# Antibody edits against a DUF2442 protein

The target is a DUF2442 domain-containing protein from Geobacteraceae: MYWDVISATVTNHLEFSVTFADGLSGRVKLLPTHLHGVFAPLGDPDMFNRLQVSDGFVSWPGNIDLAPDAMYEAIRRDGEWLLD

The starting antibody Fv, numbered sequentially along each chain: VH: QVQLVQSGAEVKKPGASVKVSCKASGYTSLHQRISWVRQAPGQGIEWMGWIFPLNGKANYAQKVQGRVTMTTDRSTSTAYMDLRSLRSDDTAVYYCARRLAYYPGLSDDEYYMEVWGQGTTVTVSS VL: DVVMTQSPLSLPVTLGQPASISCRSSQSLEIGKGYTFLNWFQQRPGQSPRRLIYKLSNRDSGVPDRFSGSGSGTDFTLKISRVEAEDVGFYYCMQDLESTDTFGGGTKVEIK

Co-folded model of the target and the binder:
């Protein structure tokens, strides 16, 4: 799919850049207000820096997955995805 | 409320194939990861792999690599696990389970929810 | 792959008494200062597995507070403070540190 993530790189704490299969790229940032529930562990850099791309989507240990189509649309529309 | 309903029990001979279905009902989302596990009689739980229906990509456990294909049909919200070249030690109850990927508007309770199918007994005997 | 080893294989218990199940992993399941990717599942006779505990000690929704998880590094324990008849069945530890989930061999809890 054109919204498949092909690469993701941590650029700052709670922030990473991504590139999609069709060449679209942008940044994703987790705002502190998003660090609840399953996302709370990502406030620790040791956890956040474990970011990986698995078969077209971004994930962390514990199967913490982000939907690539939602990410794509936010980046297409706004140039970035802010998770609040 | 999401439910996963699996296909019925199967009896197969060695060398045959089996295709188990797992249909999501209640709430259907492409943003879910479908995992497959199995449990042989008197044994523990063995992870077989997962598929992401949104893009159709699958990841398989090394023990079953080459014999298993996981697919989805998005129009019917159904996942499939096809296991080929069956052996007697493939006799097991096969389960599907789902976990959501995050998308905007998803509540913590929804994202935390892990849903399991009822299981499908596959018996391989000569 | 991470190997998960449980003990005991069978645990006969008396109603109203505590029970304790051990799990050991072949490598540390910790990341950072307190995130441990160890989970516990319950499987009642004839039923699908049900997650009880995630990330070491967090009870899943609807799980009674008589269930608790603890441990560190590679050594983990599930405790039932007062066993009830409905607690009969199999219990499994599972790691989800890596994308390949692995389960322990299981512990059968039965009323003696």
């Amino acid at each position: 799919m054109y919204w498949d993530v092909i690469s993701a790189t941590v650029t700052n704490h709670l922030e990473f850049s991504v590139t999609f299969a069709d060449g679209l790229s942008g940044r994703v940032k987790l705002l502190p207000t998003h660090l609840h529930g399953v996302f709370a562990p990502l406030g620790d850099p040791d956890m956040f820096n474990r970011l990986q791309v698995s078969d077209g989507f971004v994930s962390w240990p514990g199967n913490i997955d982000l939907a690539p189509d939602a990410m794509y649309e936010a980046i297409r529309r706004d140039g970035e995805w802010l998770l609040d | 409320q999401v439910q996963l309903v699996q296909s019925g029990a199967e009896v197969k001979k060695p060398g045959a194939s089996v295709k188990v279905s797992c249909k999501a009902s209640g709430y259907t989302s492409l943003h879910q990861r479908i995992s497959w596990v199995r449990q042989a009689p008197g044994q523990g739980i063995e992870w077989m792999g997962w598929i992401f229906p949104l893009n159709g990509k699958a990841n398989y456990a090394q023990k079953v690599q080459g014999r298993v294909t996981m697919t989805t049909d998005r129009s019917t919200s159904t996942a499939y696990m096809d296991l080929r070249s069956l052996r007697s030690d493939d006799t097991a109850v096969y389960y599907c389970a789902r976990r959501l990927a995050y998308y905007p508007g998803l509540s913590d309770d929804e994202y935390y929810m892990e849903v399991w199918g009822q299981g499908t007994t596959v018996t391989v005997s000569s | 792959d991470v190997v998960m080893t449980q003990s005991p294989l069978s645990l006969p218990v008396t109603l109203g008494q505590p029970a304790s199940i051990s799990c050991r992993s072949s490598q540390s399941l910790e990341i950072g200062k307190g995130y441990t990717f160890l989970n516990w599942f319950q499987q009642r006779p004839g039923q699908s597995p049900r997650r009880l505990i995630y990330k070491l000690s967090n009870r899943d929704s609807g799980v009674p507070d008589r269930f608790s998880g603890s441990g560190s590094g590679t050594d983990f324990t599930l405790k039932i403070s007062r066993v009830e008849a409905e607690d009969v069945g199999f219990y499994y530890c599972m790691q989800d540190l890596e994308s390949t989930d692995t389960f322990g061999g299981g512990t059968k809890v039965e009323i003696k």

All structures and binding changes here are computed predictions, not measurements.

## The heavy and light loops

Heavy R99 rests against target N63, and light F37 against target M47, P61 and G62. Are heavy R99P and light F37L a predicted improvement on the parent sequence?

No, they are a large setback, leaving no reliable pose. Proline may distort the heavy loop and leucine offers less surface than a ring, but either could be responsible.

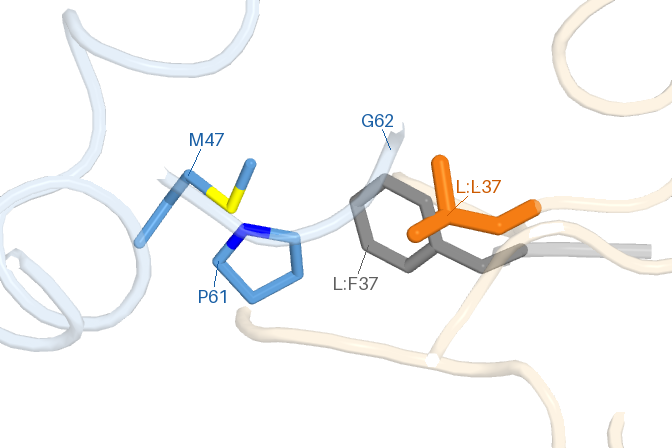
Light F37L beside target M47, P61 and G62, with the old side chain gray, the new one orange and the target blue. Throughout, dashed lines are the polar contacts of just the one model drawn; the text goes by what most predictions agree on, which may be fewer bonds.

Heavy Y102 lies against target H34, F39, L66 and W81, heavy Y103 grazes target A67 and A70, and light Y35 meets target P41. With heavy Y102Q, heavy Y103F and light Y35W, would the modelled complex be more or less stable?

Much less stable, and its arrangement is uncertain. Polar glutamine plausibly suits that largely hydrophobic patch poorly, though this step cannot separate the edits.

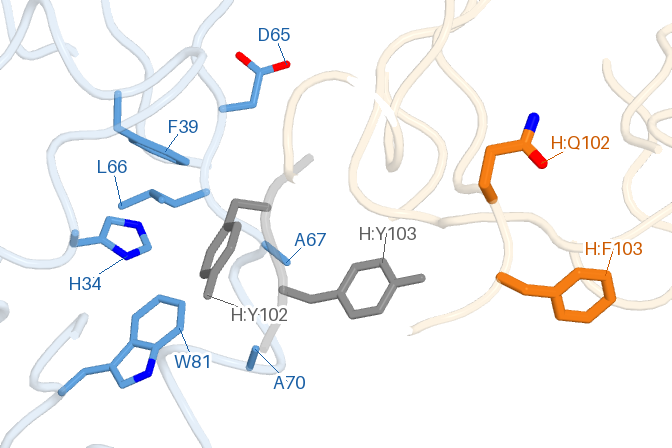
Heavy Y102Q and Y103F, overlaid on the parent pose, near target H34, F39, L66 and W81.

Heavy L54 touches target W3, P68 and D69. Does heavy L54F, with light Y35F at the contact with target P41, bring stronger predicted binding?

No, it weakens. Light F35 still meets P41, but heavy F54 loses W3, perhaps because a rigid ring fits less well than branched leucine.

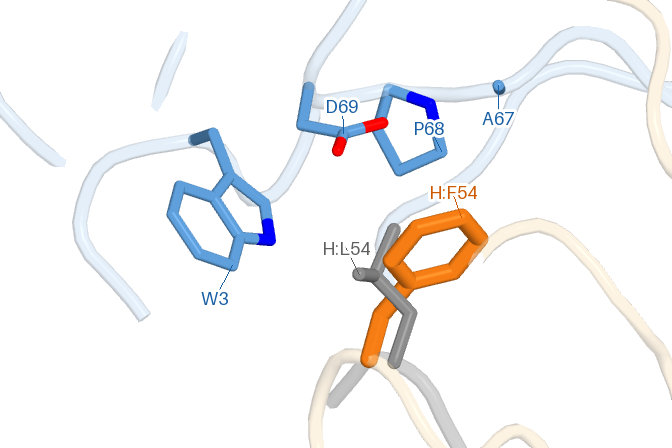
Heavy L54F near target W3, P68 and D69.

True or false: with light F37R replacing the ring against target M47, P61 and G62, predicted binding falls below that of the parent sequence?

True, and no dependable pose emerges. This lone edit suggests that the uncharged patch accommodates a ring better than a positive charge.

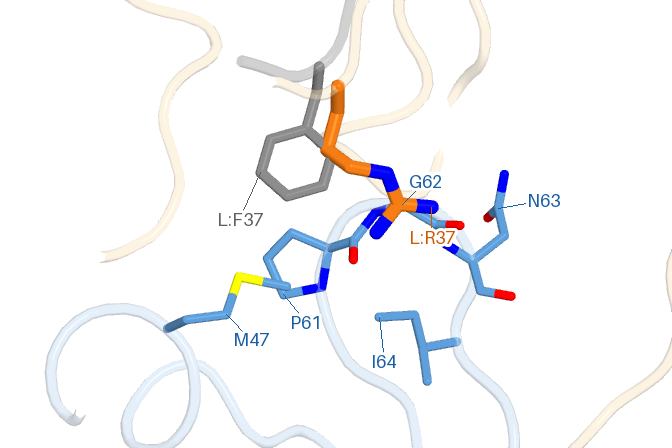
Light F37R, overlaid on the parent pose, near target M47, P61 and G62.

Heavy Y102 occupies its hydrophobic patch, light I31 touches target D46, M47, R50 and P61, and light D96 makes a backbone hydrogen bond with target G62. Going by the predictions, would I regret ordering heavy Y102S with light I31F and D96R?

Probably: computed binding is far worse, with no trustworthy pose. Serine would leave the patch largely empty, although the added bulk and charge reversal on the light chain could also matter.

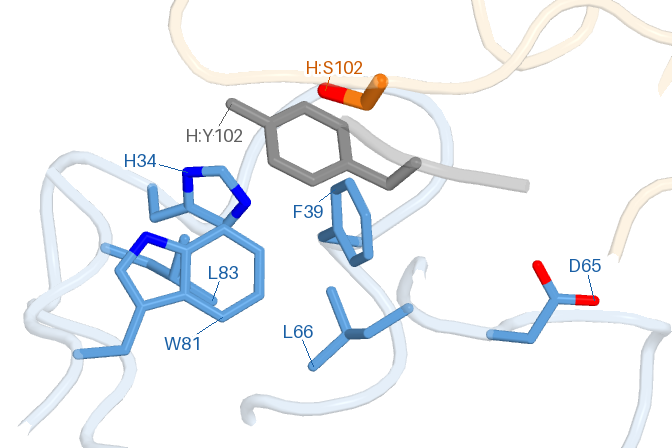
Heavy Y102S near target H34, F39, L66 and W81.

## Around target F57 and D65

Heavy F52 sits against target F57 and P68, while heavy Y102 forms backbone hydrogen bonds with target D65 and A67. True or false: heavy F52R with Y102W changes predicted binding very little?

False; it improves, and both edits enter the parent sequence. Heavy R52 keeps F57 and forms a salt bridge with D65, which heavy R33 gives up. Heavy W102 preserves the tyrosine's contacts and also reaches target L83. Charge pairing and a broader ring could both help.

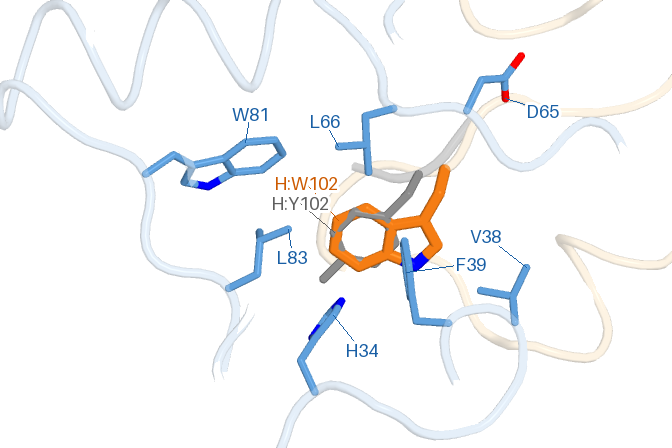
Heavy Y102W near target H34, F39, L66, W81 and L83.

Heavy R52 now engages target F57 and D65. Is reversing it alone, with R52F, a predicted improvement?

No, it is a step backward. Phenylalanine regains target P68 and heavy R33 recovers its salt bridge, yet these do not compensate. Arginine probably helps by both lying against F57 and pairing with D65.

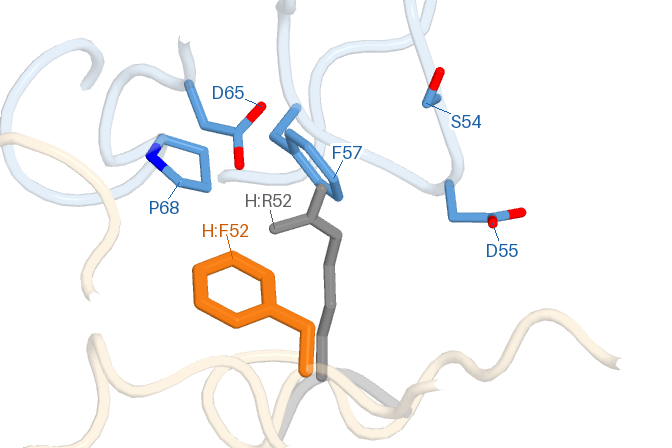
Heavy R52F near target F57, D65 and P68.

If heavy R52F gives up that D65 pairing while heavy R99Y replaces the arginine against target N63, would the modelled complex be more or less stable?

Less stable. Heavy F52 again meets target F57 and P68, and heavy Y99 finds no lasting contact. The reversal already costs something alone, so the tyrosine's share is unclear.

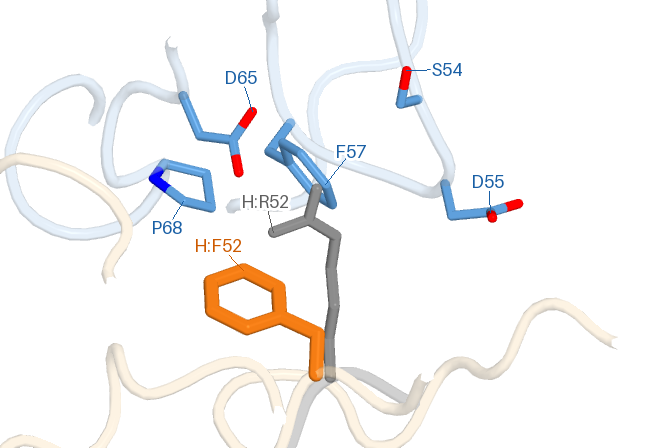
Heavy R52F beside target D55, F57, D65 and P68.

## Target V38 and the light-chain contacts

Heavy Y112 rests on target V38. Does heavy Y112R bring stronger predicted binding than the parent sequence?

Yes, much stronger, and the edit is kept. Arginine still touches only V38, but heavy D108 gains a hydrogen bond to target H36, and heavy Y111 gains contact with target F39. The loop may settle better, though the arginine's own contact does not explain so large a gain.

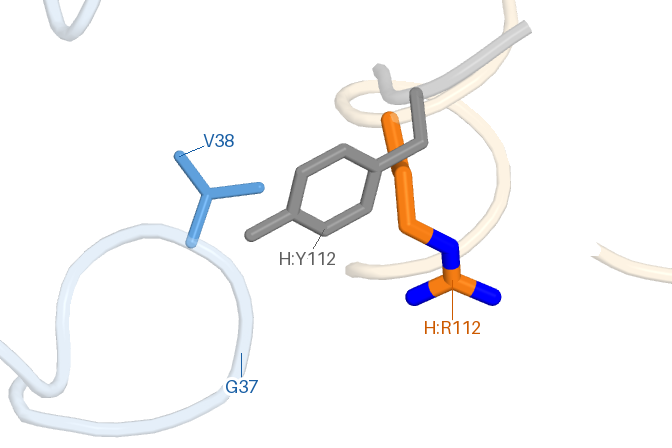
Heavy Y112R beside target G37 and V38.

Light I31 touches target D46, M47, R50 and P61, whereas light E98 has no consistent partner. True or false: with light I31L and E98Q, the antibody is predicted to bind less well?

False; it does about as well, and the parent sequence stands. Leucine loses D46 but keeps the rest, as might be expected of a similar hydrophobic side chain. Light Q98 has no regular contact either.

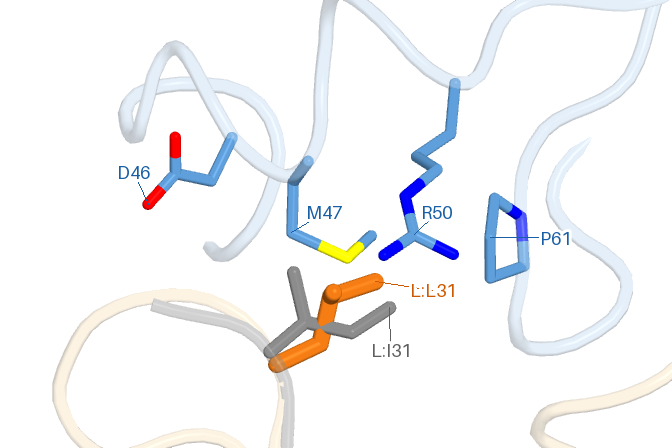
Light I31L beside target D46, M47, R50 and P61.

Light Y35 lies on target P41, and light L97 brushes target P61 and G62. On predicted binding, would I regret ordering light Y35M with L97F?

Probably, since it gets worse. Methionine adds target D44 and M47, but light F97 only skims the surface, and heavy Y111 loses a hydrogen bond to the backbone of target N63. A flat ring may suit proline better than a flexible chain, though neither edit is isolated.

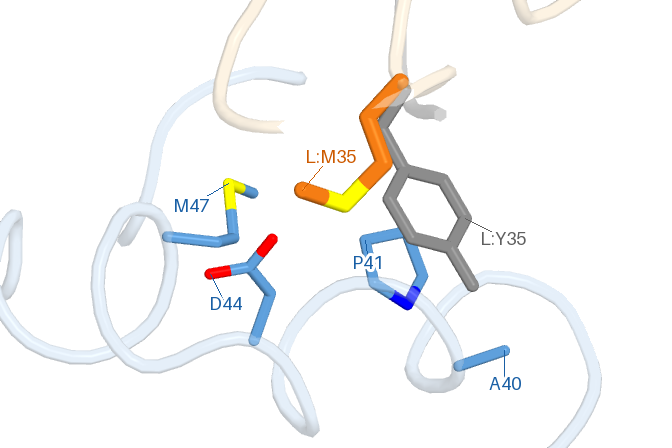
Light Y35M near target A40, P41, D44 and M47.

## The second and third heavy loops

Heavy P53 has no regular partner, heavy K57 pairs with target D4 and touches target D55, and light I31 sits by target D46, M47, R50 and P61. True or false: heavy P53F, heavy K57R and light I31L change predicted binding very little?

False; it improves, and all three join the parent sequence. Heavy F53 makes no lasting contact, heavy R57 keeps the lysine's partners, and light L31 again drops D46. Heavy R52 gains a salt bridge with target D55, so the heavy edits may reposition their loop, but none can be credited individually.

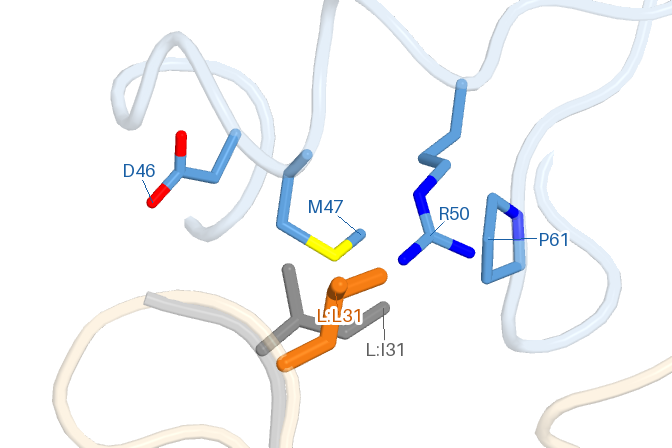
Light I31L among target D46, M47, R50 and P61.

Heavy A101 touches target F57, heavy P104 meets target A70 and W81, and heavy D108 hydrogen-bonds to target H36. Are heavy A101K, P104M and D108S a predicted improvement?

No, they are far worse, and the pose shifts. Heavy K101 pairs with target D65, but heavy M104 loses A70, heavy S108 disengages, and heavy R52 loses target D55. Longer side chains and the loss of proline's rigidity may upset the loop's fit.

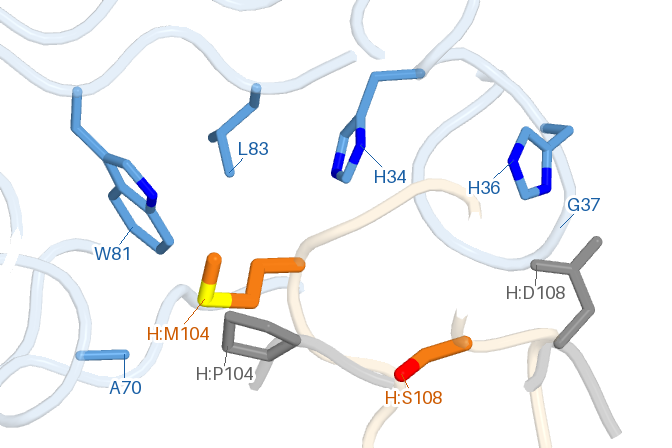
Heavy P104M and D108S near target H36, G37, A70 and W81.

Heavy N55 hydrogen-bonds to target D4 and the backbone of target D55, while light F37 covers target M47, P61 and G62. With heavy N55D and light F37L, would the modelled complex be more or less stable?

Much less stable. The new aspartate loses both hydrogen bonds and puts a negative charge near D4, while the leucine loses M47. Repulsion and poorer packing could each contribute.

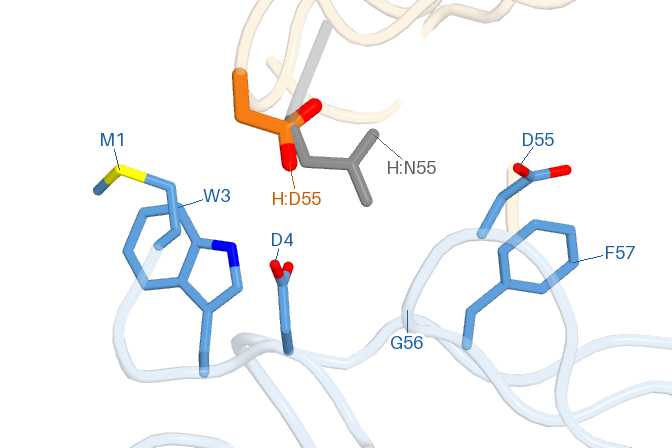
Heavy N55D near target M1, D4 and D55.

Heavy D108 lies against target H36 and G37, hydrogen-bonding to the histidine. Does heavy D108Q bring stronger predicted binding?

No, it roughly matches the parent sequence, which is retained. Glutamine keeps the packing and hydrogen-bonds to the backbone of target V38 instead, suggesting that negative charge is dispensable here.

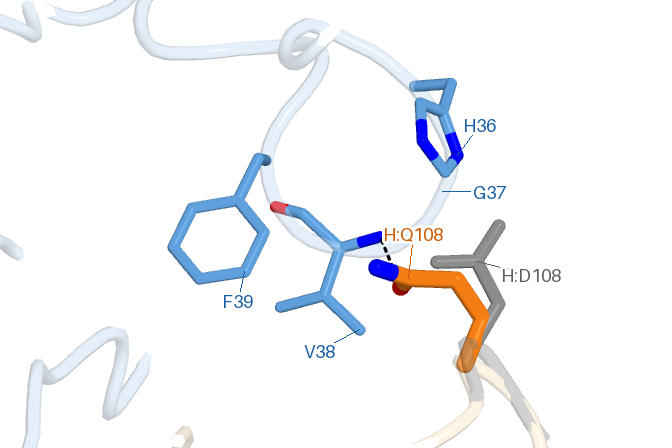
Heavy D108Q beside target H36, G37 and V38.

## What the target favors

The best design carries heavy F52R, P53F, K57R, Y102W and Y112R with light I31L, and is predicted to bind far better than the start: VH: QVQLVQSGAEVKKPGASVKVSCKASGYTSLHQRISWVRQAPGQGIEWMGWIRFLNGRANYAQKVQGRVTMTTDRSTSTAYMDLRSLRSDDTAVYYCARRLAWYPGLSDDEYRMEVWGQGTTVTVSS VL: DVVMTQSPLSLPVTLGQPASISCRSSQSLELGKGYTFLNWFQQRPGQSPRRLIYKLSNRDSGVPDRFSGSGSGTDFTLKISRVEAEDVGFYYCMQDLESTDTFGGGTKVEIK

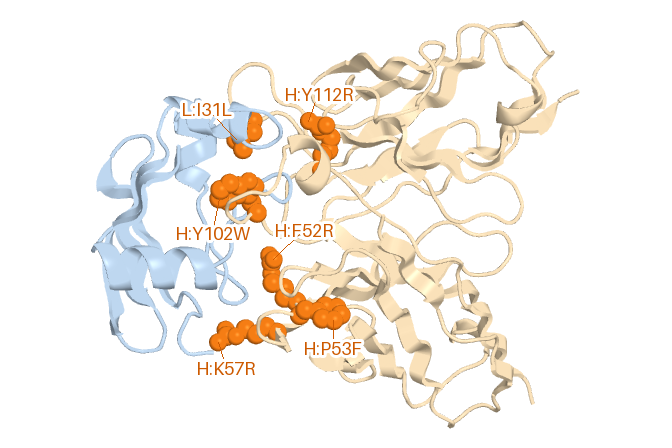
The final complex, with the target pale blue, the antibody pale orange and changed side chains as orange spheres.

The predictions favor a large aromatic at heavy 102, against target H34, F39, L66, W81 and L83. Facing the acidic target residues D4, D55 and D65, they favor arginine at heavy 52, a positive side chain at heavy 57 and neutral asparagine at heavy 55. Arginine is also strongly preferred to tyrosine at heavy 112. On the light chain, they favor keeping F37 against target M47 and P61, and Y35 on target P41. Light 31 appears to accept isoleucine or leucine, and heavy 108 aspartate or glutamine.

Avoid arginine at light 37 and phenylalanine at heavy 52, each unfavorable alone. Evidence from combined edits also cautions against smaller polar residues at heavy 102, an acid at heavy 55, and replacing heavy L54, R99, A101 or P104.